Shaping a minibinder for an ArsR family transcriptional regulator

This site posed a problem of mixed chemistry: greasy and aromatic side chains lay among charged ones, so a binder had to cover the former without stranding the latter. The target was an ArsR family transcriptional regulator from a Candidatus Bathyarchaeota archaeon, possibly just one domain of it, and the binder had 94 residues.

Target sequence: MLKILFGDNALTKILDFFLENRFWDYTKTDVAREAEVSRVQLYRVWPILEKLRIVKPSRKIGATVLYKANTESPIFKKLSELALEIASKAHEETIKEEEKVAVPVEA

Starting binder: QSELERARDLLRKAESGIPFSESAAQLIASFAIESAEDNLELARVYVRVLVRIMRNQPSLRDRIERALKKGANRKGGGRLRAVVEEVLREAAAQ

Folding the sequences together gives this model.
């Protein structure tokens, strides 16, 4: 949802992943795989997510830390509201653009 | 302007047959799970949206059912399970 407004990039992919999966925890490797970002991209973005308290450590299994969405974060709550509003509006914008571009191209 | 009114707008779109992306359906499922903890009226509306999406877009059925099952299996997920069962019975009676 956020990628529709802000572009399809590593940050929006990871944000949308946590918005859609807010009740479970994940390793960073799992996040990278599920959000379809490289480990390099994830490491570049991750400090921002921690600094803004969008994600938090959840538990540790051996040496591995699992992370989850920080659903109590005011920033996360505002992102959640924005994402749902975008989801509510996205079809209207898509329909309008497709109507403009929906002149059939005959082969 | 309220969360409940926003949820009802989503329901109207689903009822009109407007398609939803997989991402939007997953997001709405997250809101249904969250709402079931402390706002059953809101949770019912989100679950109605999801049930209508599954009817309109069978390709999303497995994804939506998996999300709701996973949510209902969480500690305290019995309220979500009850809401899902209620809405499914309601839909079957139509």

All structures and binding outcomes here were computed, not measured. Each candidate was built on the working design, the best so far, and ranked against it. Changes were always in the binder, and target residues are identified as such.

The first candidate combined K13→T in helix 1 with I28→V in helix 2 and ranked far lower. K13 had formed a salt bridge with target E92, whereas the short threonine only grazed target S88. Position 28 lost its faint touch on target L84. The missing bridge was a plausible cause, though the valine may have contributed.

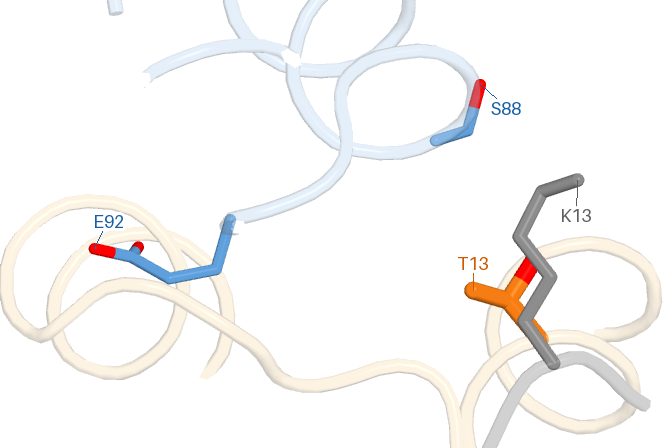
K13→T near target S88 and E92, with the old side chain gray, the new one orange and target residues blue. The close-ups each come from a single predicted structure, whose polar contacts are dashed; the text goes by what most predictions agree on, which may be fewer bonds.

With S21→D in a loop and F31→H in helix 2, the ranking stayed about level. Position 21 still only brushed target M1 and H91. Histidine kept the phenylalanine's packing on target S80 and L84 and added a hydrogen bond to S80, suggesting that a more polar ring could fit here.

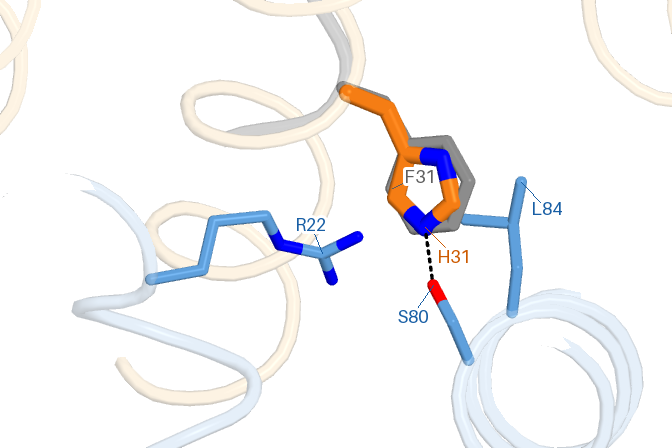
F31→H with target R22, S80 and L84.

R6→L in helix 1, paired with I33→A in helix 2, ranked lower. Leucine lay against target L84, E85 and S88 but could not reproduce arginine's salt bridge to E85, and the bridge from binder K13 to target E92 also disappeared. Alanine still met target F23, though with less side chain to offer.

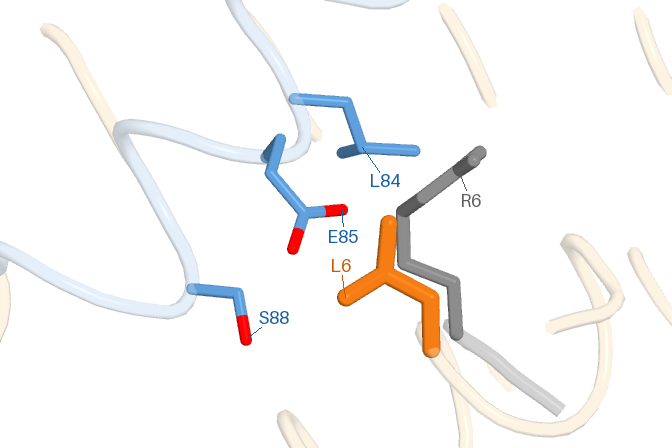
R6→L beside target L84, E85 and S88.

Changing K70→N in helix 4 and R74→K in a loop also gave a lower rank. Both original side chains had rested on target W24. Asparagine hardly reached it, and the new lysine kept only target F23, so poorer coverage of these aromatic rings may have been the cost.

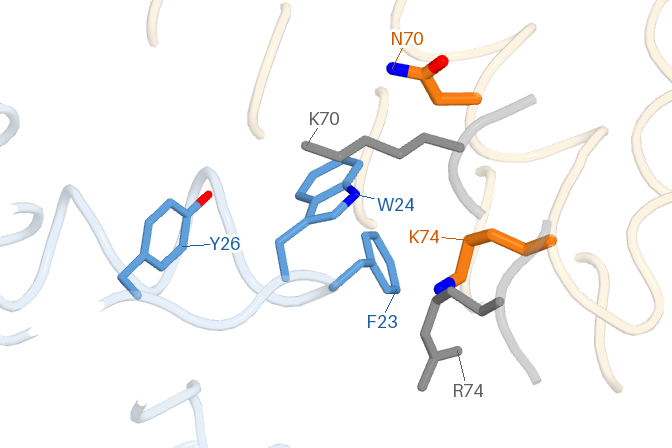
R74→K and K70→N near target F23, W24 and Y26.

R74→H alone ranked far lower. Histidine held on to target F23 but not W24, and farther away binder L10 and I18 lost their packing on target L84 and H91. Arginine's long chain and flat, charged tip apparently suited this spot better than a short ring.

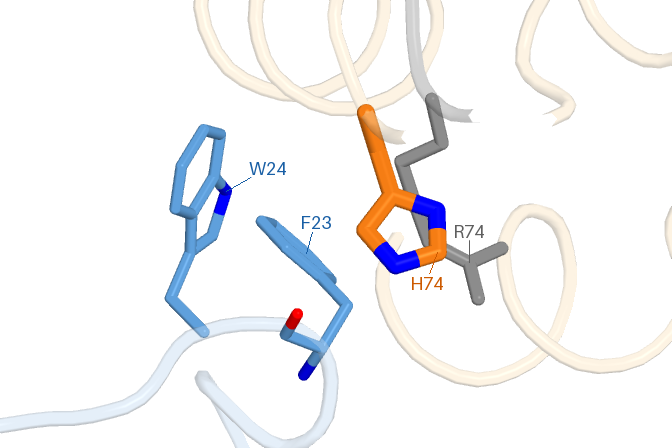
R74→H with target F23 and W24.

A candidate carrying F31→E and R74→E ranked lower. E31 gained a salt bridge to target R22 and a hydrogen bond to target S80 while still touching L84, but E74 only skimmed target F23 and W24. The new polar contacts evidently did not make up for what the pair removed.

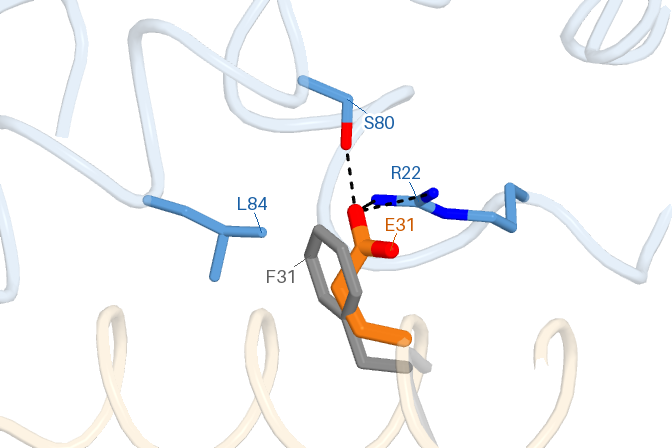
F31→E among target R22, S80 and L84.

K13→Y ranked higher and became the working design. Tyrosine gave up the salt bridge to target E92 and instead lay across target S88, H91, E92 and I95, while binder R6 gained a second bridge, to target E81. A broad ring seemed to use this helical face better than lysine, so the earlier threonine may have lacked reach more than charge.

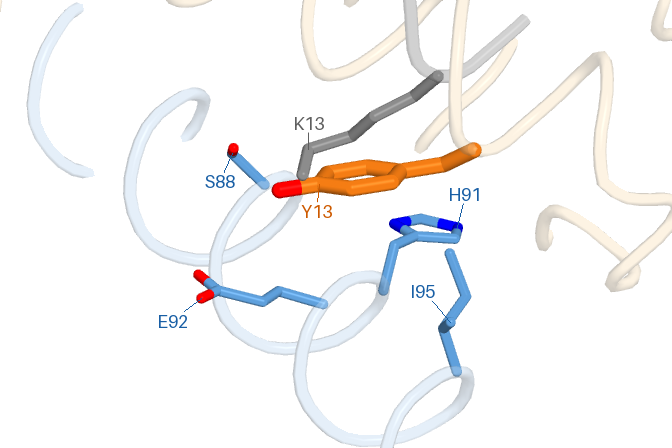
K13→Y against target S88, H91, E92 and I95.

At the binder's N terminus, Q1→R ranked lower. Glutamine had scarcely met target E85, whereas arginine formed a salt bridge with it and a hydrogen bond to target S88. Binder R6 lost its bridge to target E81, however, perhaps because two arginines were competing for one acidic patch.

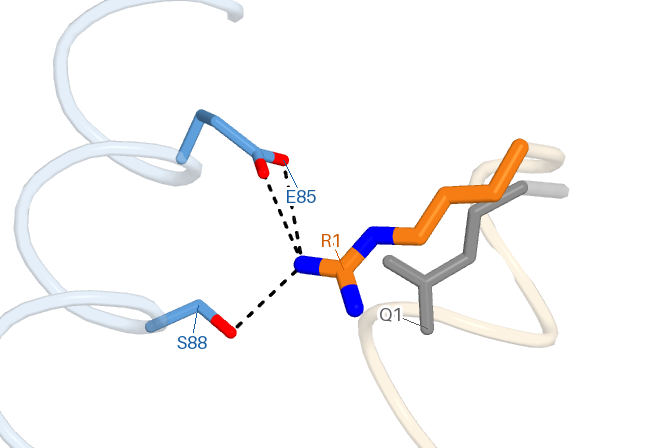
Q1→R near target E85 and S88.

R6→I together with Y13→F ranked far lower. The pair removed the charge that bridged target E81 and E85, along with the tyrosine hydroxyl. No reliable bound arrangement emerged, so there were no new contacts to explain the drop.

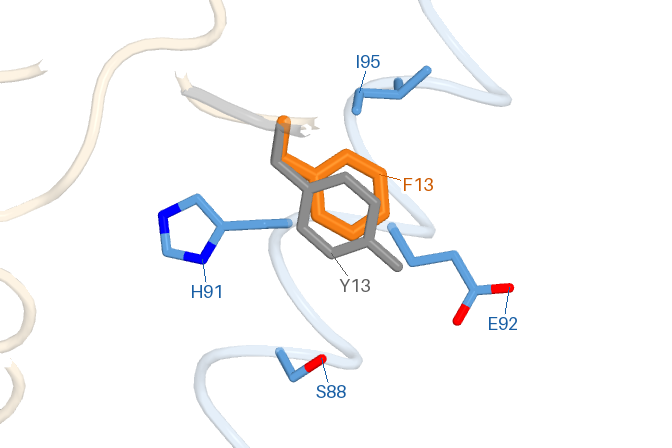
Y13→F laid onto the earlier design's pose, with target S88, H91, E92 and I95.

When R6→I was combined with S30→A in helix 2, the rank was essentially unchanged. Isoleucine kept only target L84, losing both salt bridges. Alanine gave up serine's hydrogen bonds to the backbone of target L19 and E20 and simply rested on E20. Either these polar contacts were dispensable or the two changes offset each other.

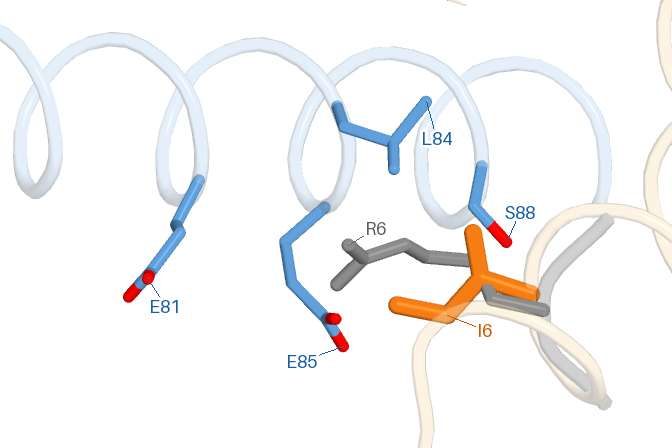
R6→I with target E81, L84, E85 and S88.

K70→G made little difference to the ranking. Glycine left only a trace of the lysine's contact with target W24, which suggested that this packing had been worth little, and that position 74 may have mattered more in the earlier pair with K70→N.

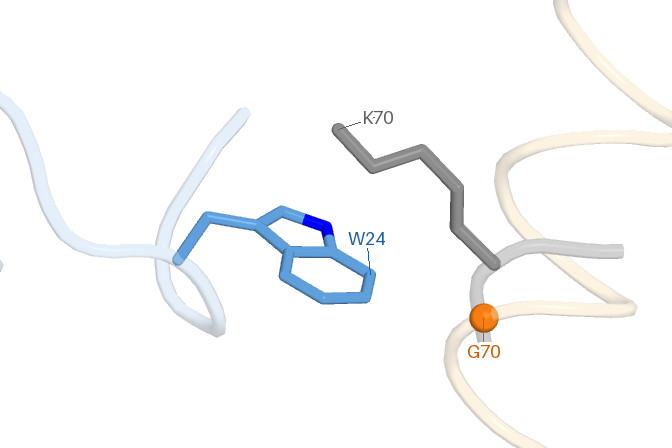
K70→G beside target W24.

The single change I33→K ranked far lower. Isoleucine had packed against target F23, and with lysine the complex could not be modelled with confidence. Putting a charge in place of that hydrophobic contact was the likely problem.

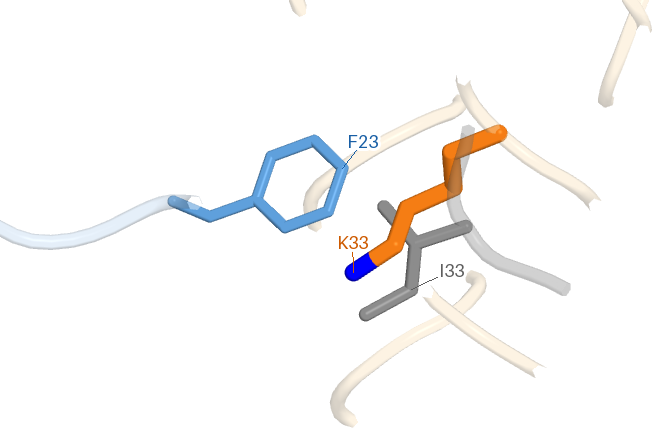
I33→K next to target F23.

S30→A with K70→R ranked higher, and both changes entered the working design. Alanine again dropped the hydrogen bonds to the target backbone but kept contact with target R22, while arginine lay on target W24 as lysine had. Alanine favors helices and arginine offers a ring a broad flat face, but the contacts did not reveal which change helped.

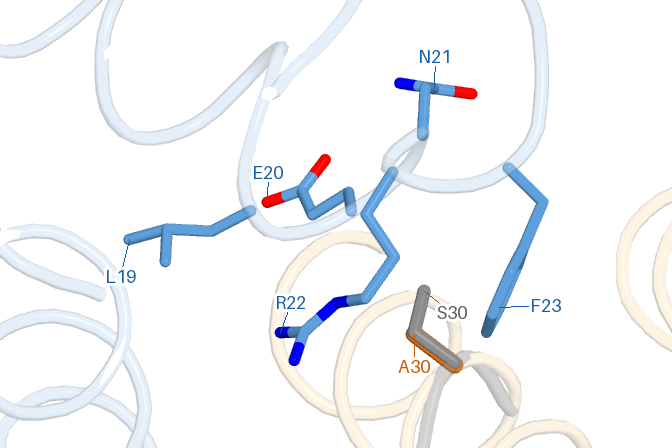
S30→A beside target L19, E20, N21, R22 and F23.

F31→E and R74→V together ranked far lower. Glutamate again bridged to target R22 and hydrogen bonded to target S80, and valine still touched target F23, but binder L27 lost its packing on target L19. Since both candidates with E31 also replaced R74, glutamate's own effect remained unknown.

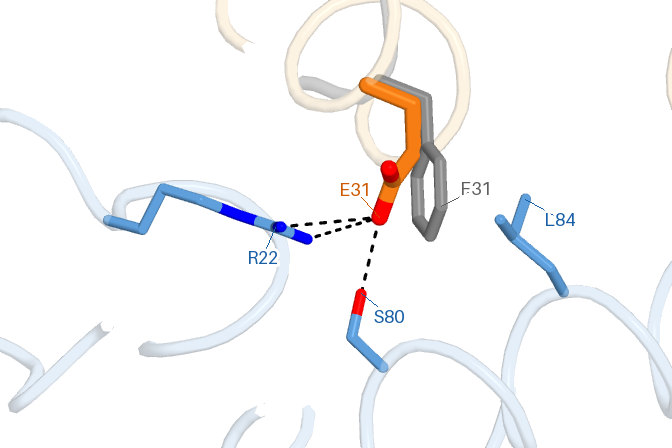
F31→E with target R22, S80 and L84.

A far lower rank followed F20→V in a loop plus I28→T in helix 2, with no dependable pose. F20 had packed on target H91, while I28 had barely reached target L84. Losing the ring contact could have been responsible, as could a polar threonine unsettling the binder's own packing.

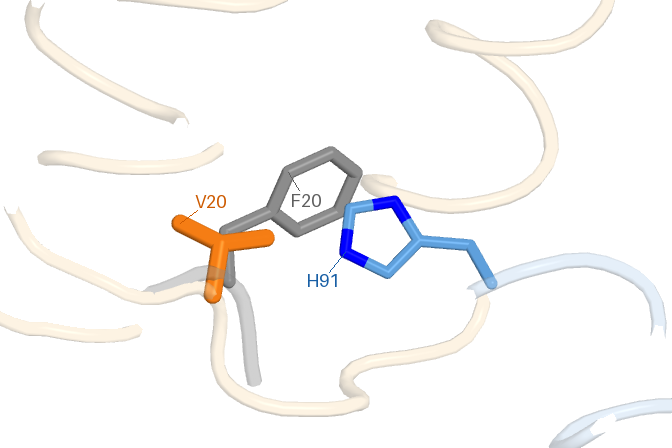
F20→V near target H91.

S23→L, in helix 2, ranked far lower by itself and yielded no trustworthy pose. Serine had hydrogen bonded to target E20 and the backbone of target M1. A leucine side chain could make neither bond and was probably too bulky for this polar niche.

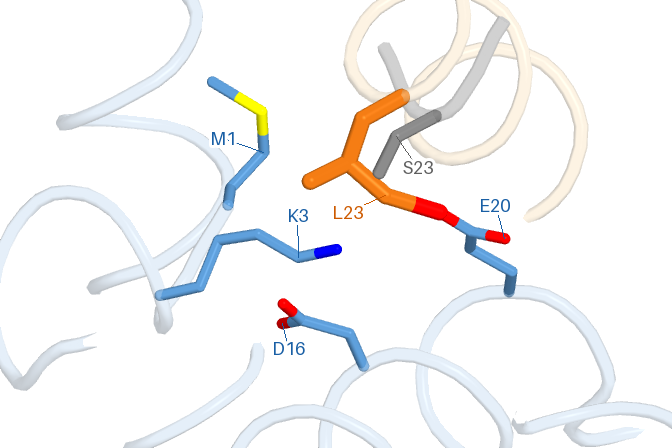
S23→L among target M1, K3, D16 and E20.

R6→I and Y13→F, repeated on the updated working design, again ranked far lower. This time there was a pose: phenylalanine touched the same target residues as tyrosine, but the salt bridges from position 6 were gone, and binder L10, L27 and Y46 all lost target L84. Since R6→I had been tolerated alongside S30→A, the tyrosine hydroxyl may have mattered, although no hydrogen bond accounted for that and Y13→F was never tested alone.

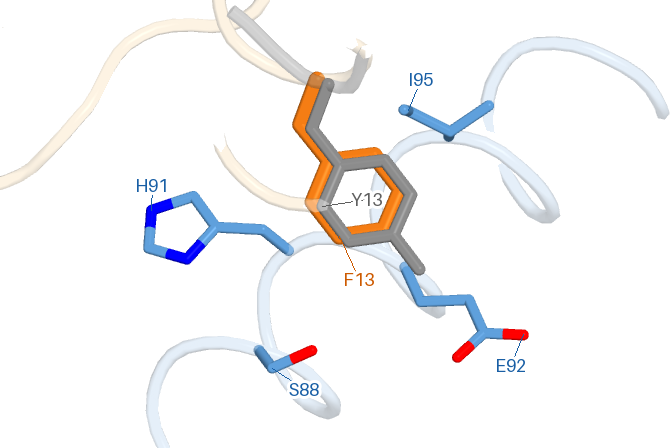
Y13→F against target S88, H91, E92 and I95.

S21→D with L80→F in helix 5 ranked higher and was carried forward. Position 21 went from grazing target M1 to a backbone-mediated hydrogen bond with target H91, and binder R70 gained a hydrogen bond to target N21. Position 80 had no persistent target contact before or after, so any effect there was presumably through the binder's fold. S21→D had brought no gain alongside F31→H, and neither change could be credited separately.

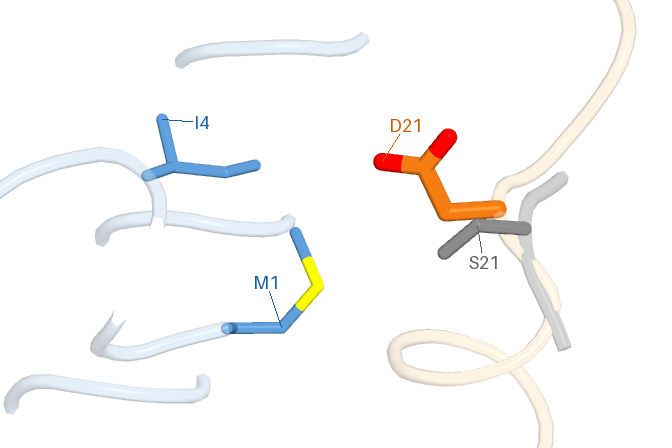
S21→D near target M1 and I4.

That candidate was the best overall. Carrying K13→Y, S21→D, S30→A, K70→R and L80→F, it ranked far higher than the start and had a confidently predicted interface.

Final binder: QSELERARDLLRYAESGIPFDESAAQLIAAFAIESAEDNLELARVYVRVLVRIMRNQPSLRDRIERALKRGANRKGGGRFRAVVEEVLREAAAQ

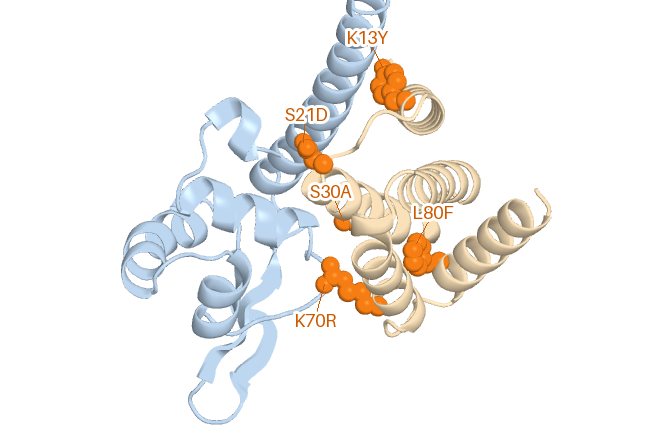
The final complex, with the target pale blue, the binder pale orange and side chains that differ from the start as orange spheres.

The predictions favored a binder that covered the target's nonpolar patches and kept a few well-placed polar contacts. Tyrosine at binder position 13, lying on target H91, E92 and I95, was the only gain traced to a single change, with binder I18 and F20 also packing on H91. Binder L27, F31 and Y46 covered target L84, and L27 also reached target M1, L19 and A83. Around target F23, the predictions favored hydrophobic isoleucine at binder position 33 and arginine at 74; every candidate that replaced either ranked lower. Small, hydrogen-bonding serine suited binder position 23, facing target M1 and E20.

Binder R6 paired with target E81 and E85, and binder E34 with target R22, though R6 was replaceable in one setting and E34 went untested. Alanine at 30 with arginine at 70, and aspartate at 21 with phenylalanine at 80, were supported only as pairs. The changes to avoid, on these predictions, were leucine at 23, lysine at 33, histidine at 74, an extra arginine at position 1, and R6→I combined with Y13→F. A new salt bridge did not by itself predict a better binder.